Interviewer: How does a nanobody grip a mostly helical surface where leucines, a methionine and a tryptophan lie among charged side chains?

Designer: It has to cover the greasy patches without leaving nearby charges short of water or partners. The target is the Transposase C of IS166 homeodomain protein from Microbulbifer, possibly just one domain of it. Every structure and effect here is predicted, and none rests on a binding measurement.

Interviewer: The target sequence is: MPLQVSSKALDPSEIRCLRRELEQEIAWLQRQQEALADSESENQQSLRRTLDGMIFSRRALLGRMPR

The starting nanobody is: QVQLQESGGGLVMTGGSLRLSCAVSGRTFSRYAMAWFRQAPGKEREFVSGMDPSGSTTYSADSVKDRFTISRDKTKNTVYLQMNSLKPEDTAVYYCAARLYDTGGNGYLPELYAYWGQGTQVTVSS

Computed backbone of the complex, before any changes:
């Protein structure tokens, strides 16, 4: 699911803030994945897939952002 | 960097009302989906109510949907939870949570929220 970011130009300080926020979210999501038990339960598998998708979309947005 | 600060908790009688506030720091409030969670002693944190960044789409747990209303004030960077017809089972620590908005129906999972406040205690007495 794609993240929604305004198409309006962001100033450099807003870009730095958003990059930091994305990095913090990725780190948090990765910690939730690491906390998941090695279980085959459908609930844990569904949660793992959701976390994967959120990490992917945030990394994709980071890659598209100006430095 | 994003920081959340809840306020407005306290002791209230059954049938009473309370409004919780969550102040959100930062310039980017408009990008966050917001939610309230609660945790009673010995129980897991449970979803209460959430909303998209515009405030036009809100959703609530079935146990509170007729009694609690989530809202936001973009000019004050604040999210509210209006709680009416309170019951003893509503007693809990209430947490405000935030995540960057993406389109999805999974906003009830606490694992998806990277930003949390410290919580505010709500105690409903009989």
């Amino acid at each position: 699911m794609p993240l929604q970011v305004s198409s309006k130009a962001l100033d450099p300080s807003e870009i730095r803030c958003l990059r930091r926020e994305l990095e913090q979210e990725i780190a948090w999501l990765q910690r939730q994945q690491e906390a998941l038990a090695d279980s085959e339960s459908e609930n844990q598998q569904s949660l793992r897939r959701t976390l994967d998708g959120m990490i992917f979309s945030r990394r994709a947005l980071l890659g598209r952002m100006p430095r | 960097q994003v920081q959340l600060q809840e306020s407005g908790g306290g002791l209230v009688m059954t049938g009473g009302s309370l409004r919780l506030s969550c102040a959100v720091s930062g310039r980017t409030f408009s990008r966050y989906a917001m939610a309230w969670f609660r945790q009673a002693p010995g129980k897991e944190r449970e979803f209460v109510s959430g909303m998209d960044p515009s405030g036009s789409t809100t959703y609530s747990a079935d146990s509170v949907k007729d009694r609690f209303t989530i809202s936001r004030d973009k000019t004050k960077n604040t999210v509210y939870l209006q709680m009416n017809s309170l019951k003893p089972e509503d007693t809990a620590v209430y947490y405000c949570a935030a995540r960057l908005y993406d389109t999805g129906g999974n906003g009830y999972l606490p694992e998806l929220y990277a930003y949390w406040g410290q919580g505010t205690q709500v105690t409903v007495s009989s």

Numbering runs sequentially along each chain, without an antibody scheme. What do the nanobody mutations R27→G in CDR1 and Y101→F in CDR3 do?

Designer: The pair is computed to be favorable and becomes the current lead. That is surprising, since R27 forms salt bridges with target D11 and E14, while glycine only grazes target E21. Position 101 brushes target L3 and Q4 with either ring. Binder Q1 gains a hydrogen bond to target Q24, but the contacts don't really explain the gain.

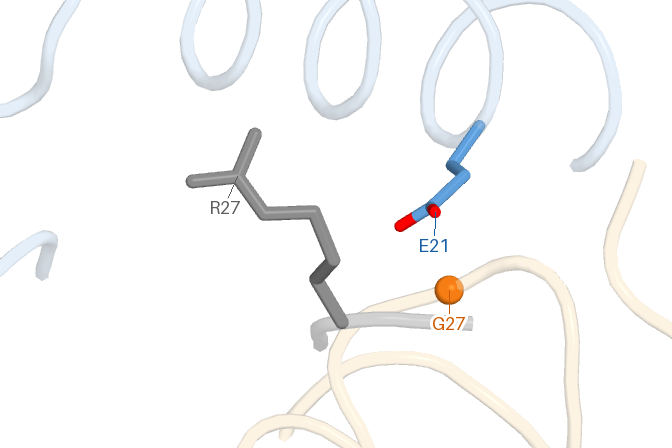
R27→G near target E21, with the old binder laid onto the new pose; in close-ups, old side chains are gray, new ones orange and target residues blue. Each close-up shows one of several predicted models, with close polar atoms joined by dashes; a bond that most other predictions lack is treated as absent in the text.

Interviewer: What about E111→I with L112→W, both in CDR3?

Designer: This design is computed to be unfavorable. Isoleucine keeps the glutamate's backbone hydrogen bond to target W28 and its packing against Q32 and L47. Tryptophan extends the leucine's reach from target T50 and M54 to L47 and L51. Touching more residues need not mean fitting better, and the ring may be too bulky.

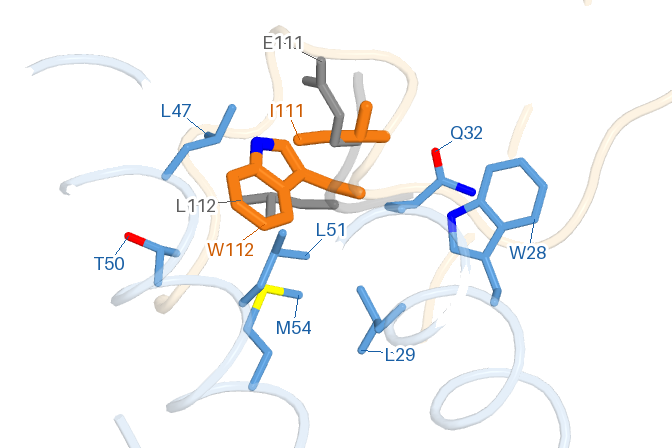
E111→I and L112→W with target W28, Q32, L47, T50, L51 and M54.

Interviewer: And G26→N in CDR1 with Y115→H at the end of CDR3?

Designer: Together they are computed to be unfavorable. Y115 hydrogen-bonds to the backbone of target E21, which the shorter histidine apparently cannot reach. N26 finds no lasting partner where glycine skims target C17 and E21. Binder V2, L100 and A114 also lose some packing, suggesting a looser fit along that helix.

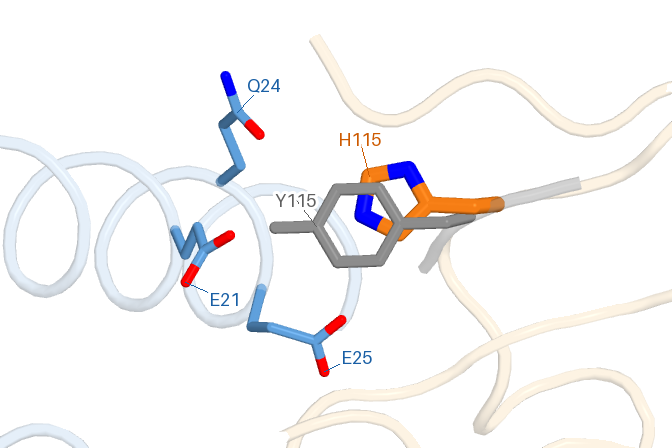
Y115→H with target E21, Q24 and E25.

Interviewer: How do R99→H and L100→Y in CDR3 fare?

Designer: They are computed to be strongly unfavorable, with no reliable binding pose. R99 has little contact to lose. L100, however, nestles against target L18, E21, L22 and E25, and its backbone hydrogen-bonds to E25 and R58. Tyrosine may overfill that space, although the histidine could contribute too.

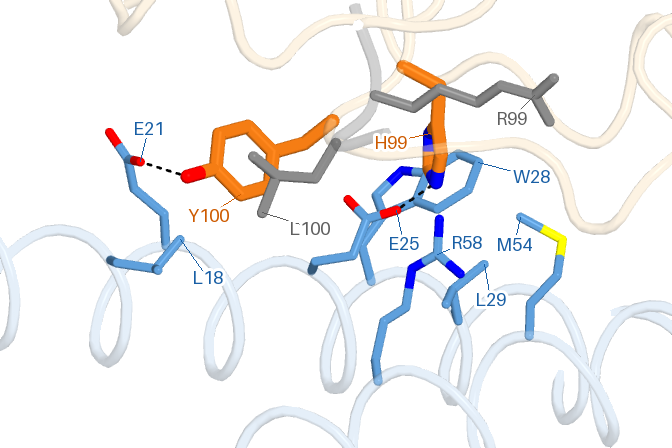
R99→H and L100→Y with target L18, E21, E25, M54 and R58.

Interviewer: Suppose the design carries L112→N and Y115→R.

Designer: That is computed to be very unfavorable, and the nanobody cannot be placed with confidence. In the current lead, L112 covers target T50 and M54, and Y115 bonds to the backbone of target E21. An amide may suit the first patch poorly and arginine may not replace the tyrosine, but their effects cannot be separated.

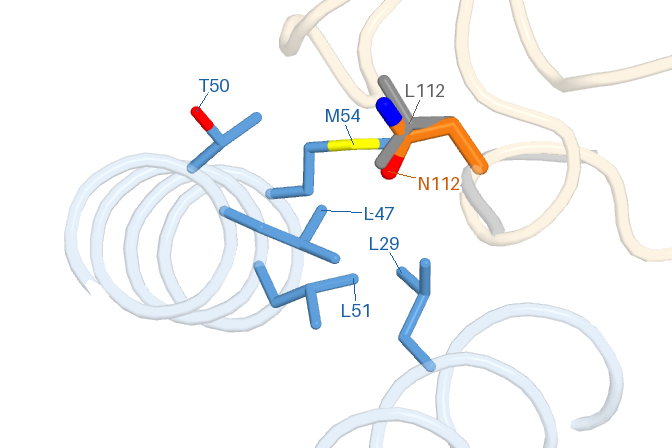
L112→N, laid onto the earlier design's pose, with target L47, T50, L51 and M54.

Interviewer: What happens with G104→Y and E111→Q in CDR3?

Designer: Both carry forward, as the design is computed to be favorable. Glycine hardly reaches target M1, whereas tyrosine hydrogen-bonds to its backbone and lies against M1, P2, G53, M54 and S57. Q111 preserves the glutamate's contacts without its charge. Binder R31 loses its salt bridge to target E21. The ring spanning the target's N-terminus and a helix is a plausible source of the gain, though it is not isolated.

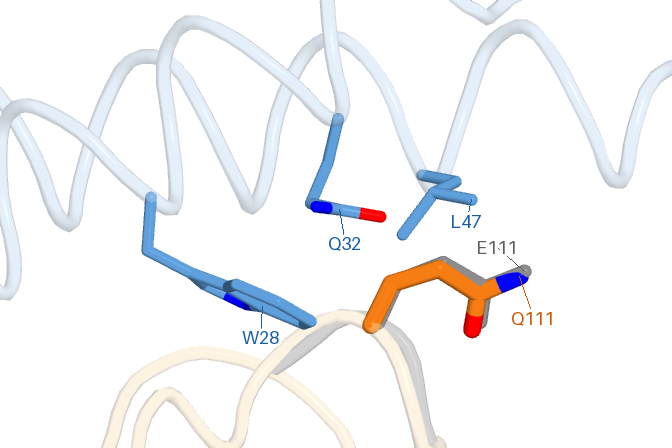
E111→Q with target W28, Q32 and L47.

Interviewer: Where do L100→K and T103→L take the current lead?

Designer: In a direction computed to be strongly unfavorable, with no dependable pose. Lysine might seem suited to target E21 and E25, but L100 also rests on target L22, and burying a charge there could be costly. T103, which leans on target M1, changes too, so that remains an inference.

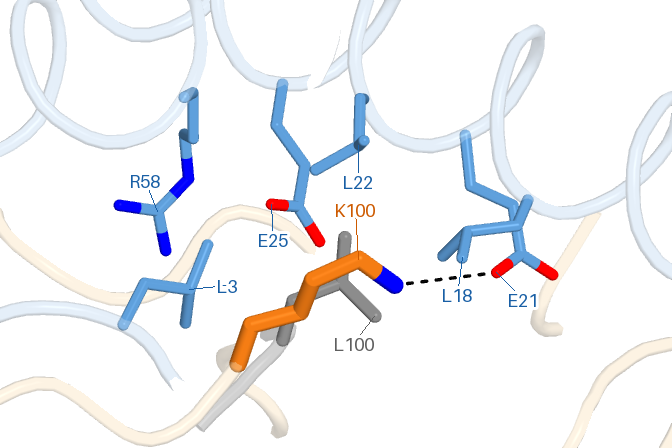
L100→K with target L18, E21, L22, E25 and R58.

Interviewer: Take Y32→I in CDR1 with A114→L in CDR3.

Designer: The combination is computed to be highly unfavorable. Isoleucine has no hydroxyl to maintain the tyrosine's hydrogen bond to target E21, and binder V2 leaves that glutamate too. L114 adds target Q24 to the alanine's contacts with E25 and W28, but offers nothing to E25's charge. Both acids may end up poorly served.

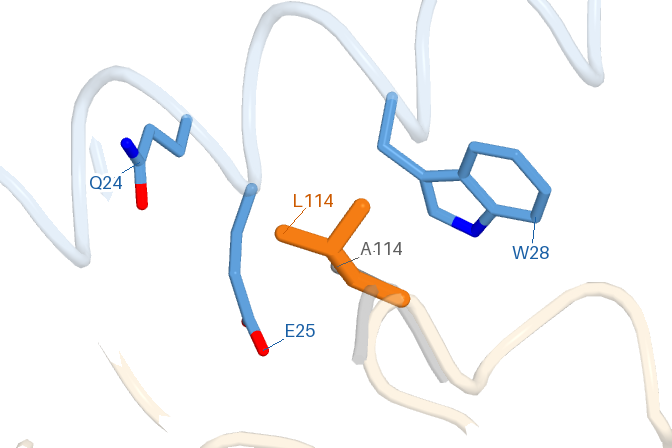
A114→L with target Q24, E25 and W28.

Interviewer: What of R99→V with A114→R?

Designer: This one is computed to be favorable and takes over as the current lead. R99 sits near target R58, a like charge, which valine removes while only brushing target E25 and M54. R114 packs against target Q24 and W28 and adds a salt bridge to E25. Binder F101 now settles onto target L3, L18 and L22, although binder D102 loses its salt bridge to R58. The positive charge seems better placed, but the mutations share the credit.

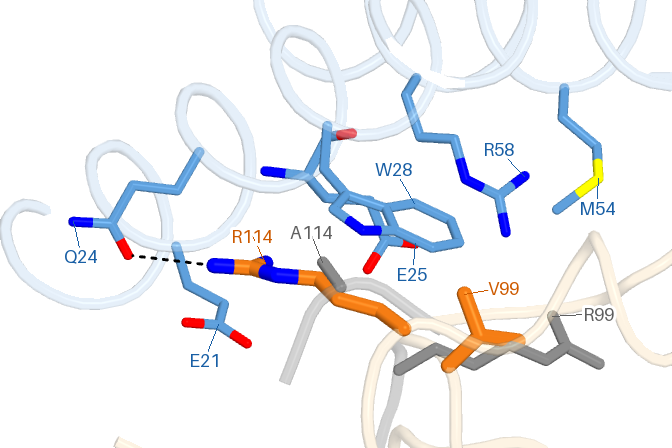
R99→V and A114→R with target Q24, E25, W28, M54 and R58.

Interviewer: How about L100→I and Y104→P?

Designer: The effect is computed to be strongly unfavorable. Isoleucine keeps the backbone bonds but loses target L22, perhaps because it branches closer to the backbone. Proline touches target T50 and M54, giving up the tyrosine's hydrogen bonds to M1 and S57 and its packing on L3. Either loss could matter.

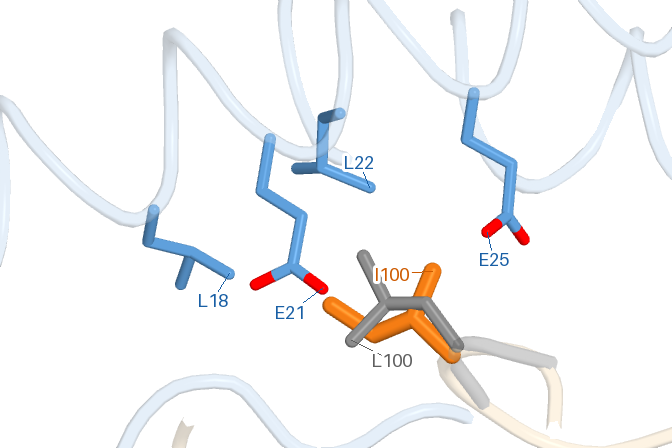
L100→I with target L18, E21, L22 and E25.

Interviewer: And A33→S in CDR1 with L109→I in CDR3?

Designer: They are computed to be neutral, so the current lead stands. Neither alanine nor serine at 33 holds a target contact, and both isomers at 109 only graze target L47. Conservative changes this peripheral seem to matter little.

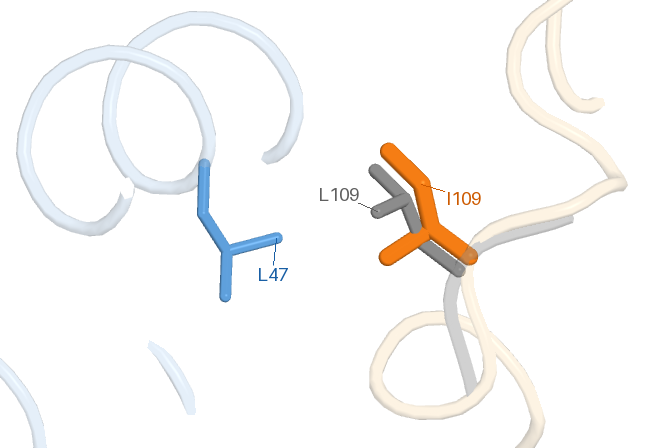
L109→I beside target L47.

Interviewer: What comes of Y104→N with Y113→F in CDR3?

Designer: The design is computed to be unfavorable. Position 113 just skims target W28 either way. Asparagine hydrogen-bonds to target S57, R58 and the backbone of G53, yet abandons M1 and L3. Those polar bonds probably cannot replace a ring covering the target's N-terminus.

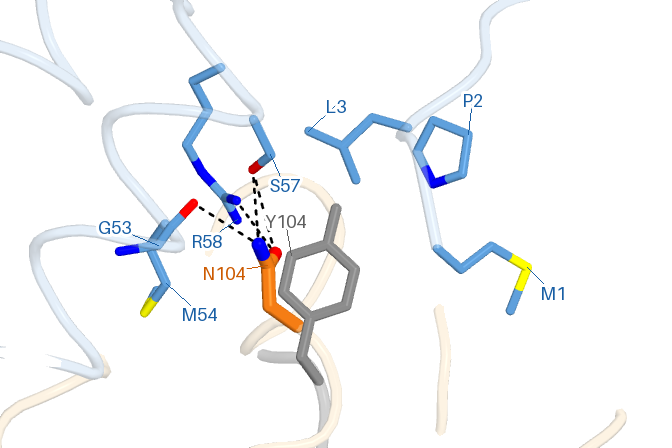
Y104→N with target M1, L3, G53, S57 and R58.

Interviewer: Consider R31→I in CDR1 with Q111→M.

Designer: That pairing is computed to be very unfavorable. Methionine adds target Q32 and L36 to the glutamine's contact with L47, but isoleucine largely lets go of target L18, where the arginine packs. Binder F101 also loses L18, and Y104 loses its bond to target M1. A gain at the edge may come at the center's expense.

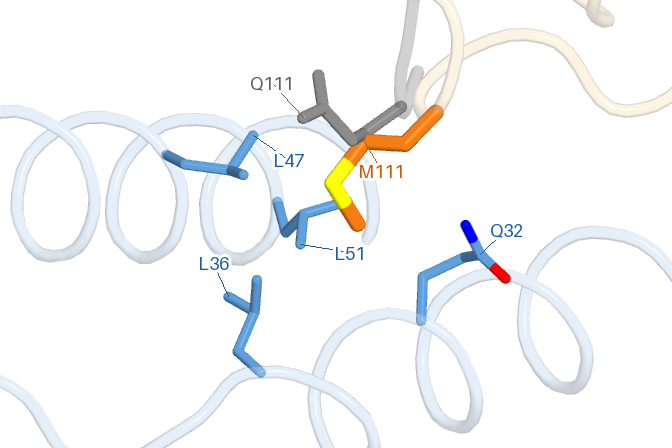
Q111→M with target Q32, L36, L47 and L51.

Interviewer: What if V99→R restores the arginine, alongside L112→I?

Designer: The result is computed to be unfavorable. Arginine makes no stable contact where valine brushes target E25 and M54. I112 keeps target M54 but loses T50 and L51. Binder L100 also loses target L22 and its backbone bond to E25, hinting that the loop's center is disturbed.

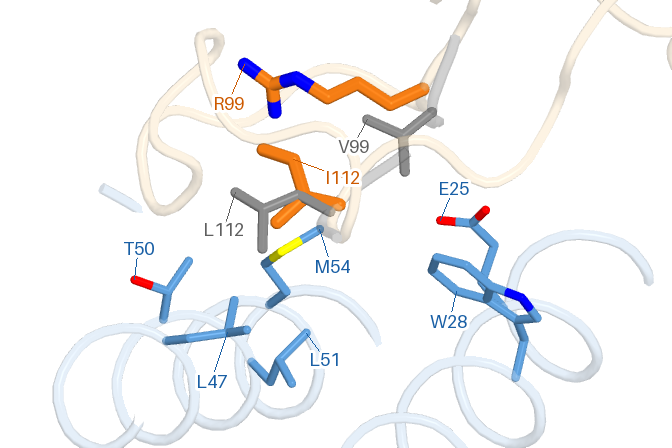
V99→R and L112→I with target E25, T50, L51 and M54.

Interviewer: And V99→E with N106→H in CDR3?

Designer: These are computed to be strongly unfavorable, and no trustworthy pose emerges. Glutamate could in principle pair with target R58, but the valine it replaces lies near target E25, which would repel it. N106 normally rests on target T50, so the histidine may also be responsible.

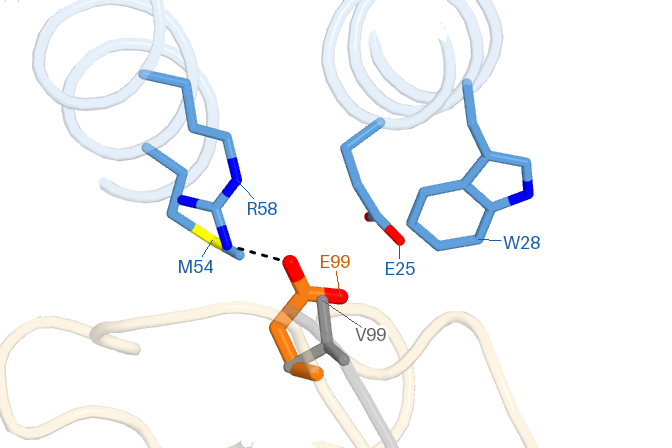
V99→E with target E25, W28, M54 and R58.

Interviewer: How does L109→I behave with L112→T?

Designer: The design is computed to be neutral and does not displace the current lead. I109 again skims target L47. Threonine keeps target M54 but loses T50 and L51, just as isoleucine does, so those two contacts look dispensable. Binder D102 regains its salt bridge to target R58, perhaps offsetting Y104's lost hydrogen bonds.

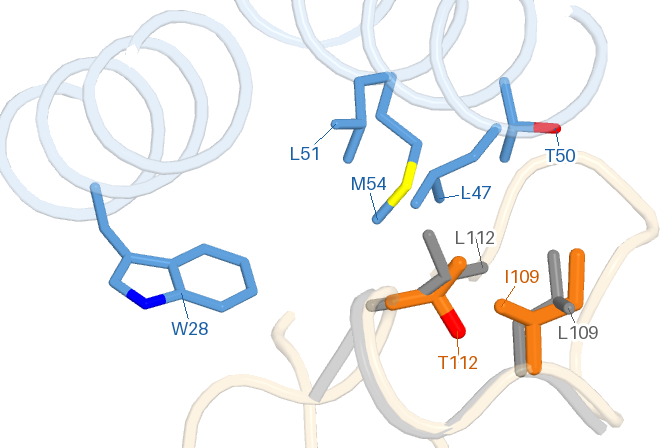
L109→I and L112→T with target L47, T50, L51 and M54.

Interviewer: What about V99→K and R114→F?

Designer: The two are computed to be unfavorable. Unlike valine, lysine brings a positive charge near target R58. Phenylalanine retains the packing against target Q24 and W28 but cannot form the salt bridge to E25. Binder F101 also slips off target L18 and L22. Both charge changes plausibly hurt.

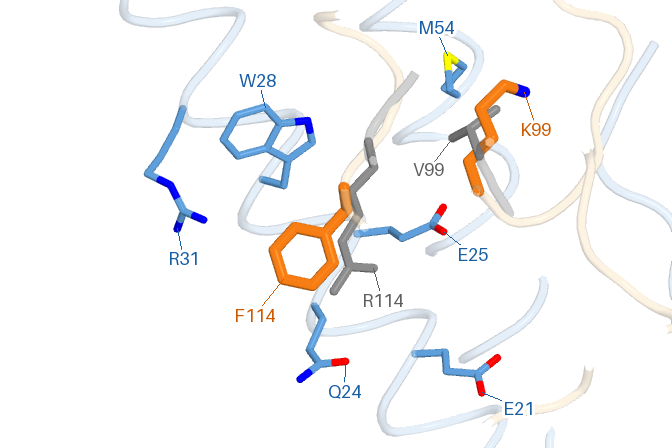
V99→K and R114→F with target Q24, E25, W28 and M54.

Interviewer: Suppose the mutations are L100→R and F101→E.

Designer: They are computed to be highly unfavorable, and the pose shifts. R100 forms salt bridges with target E21 and E25, though it sits near R58, and E101 pairs with that arginine. But the phenylalanine's coverage of target V5, L18, L22 and L61 disappears, as does binder Y32's bond to E21. Salt bridges seem a poor exchange for buried nonpolar surface.

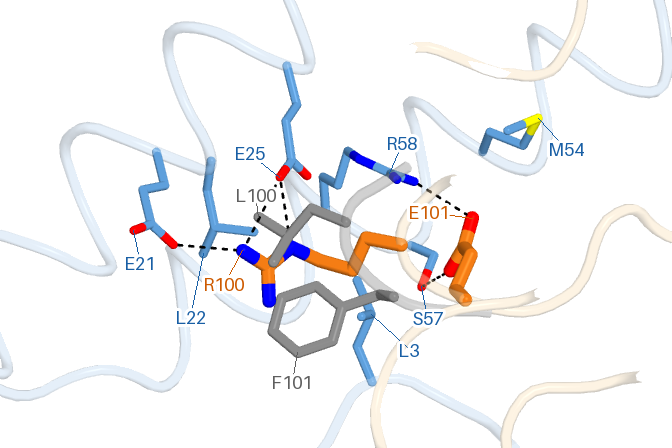
L100→R and F101→E with target L3, E21, L22, E25 and R58.

Interviewer: And L100→K with R114→Q?

Designer: This design is computed to be strongly unfavorable, with no credible pose. It puts a charge where leucine meets target L22 and removes the one paired with target E25. Both designs containing K100 lose their pose, which casts suspicion on the lysine without isolating it.

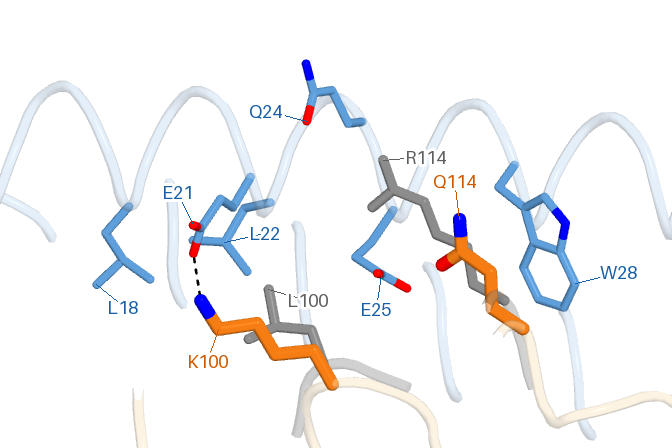
L100→K and R114→Q with target L22, Q24, E25 and W28.

Interviewer: Which design is best overall?

Designer: The one combining R27→G, Y101→F, G104→Y, E111→Q, R99→V and A114→R. It is computed to be far more favorable than the start, with a confidently modelled interface.

Its sequence is: QVQLQESGGGLVMTGGSLRLSCAVSGGTFSRYAMAWFRQAPGKEREFVSGMDPSGSTTYSADSVKDRFTISRDKTKNTVYLQMNSLKPEDTAVYYCAAVLFDTYGNGYLPQLYRYWGQGTQVTVSS

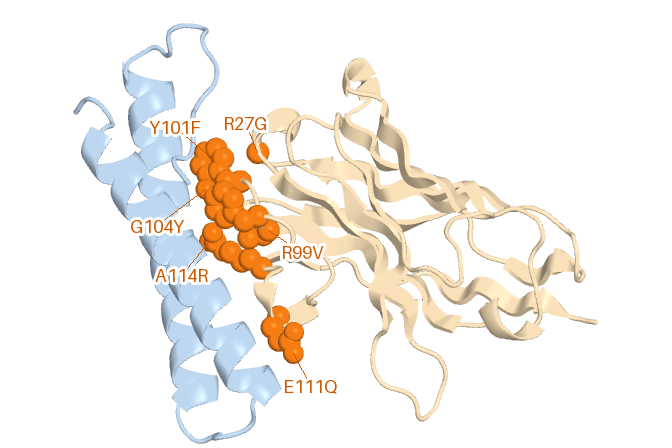
The final complex, with the target pale blue, the binder pale orange and side chains that differ from the start as orange spheres.

Interviewer: So what does this target want from a binder?

Designer: The predictions favor a nonpolar center in CDR3, with L100 against target L22 and F101 among target L3, V5, L18, L22 and L61. The backbones of binder L100 and D102 supply hydrogen bonds to target R58, and L100's also to E25. Around that center, they favor tyrosine at 104 reaching target M1 and S57, arginine at 114 pairing with target E25, and an uncharged valine at 99. In CDR1, they favor keeping R31 against target L18 and Y32 bonded to target E21. Position 112 can cover target M54 with leucine or threonine.

They disfavor charge at 99, 100 or 101, a different shape at 100, and losing the ring at 104. Because the mutations come in pairs, these single-position preferences remain inferences.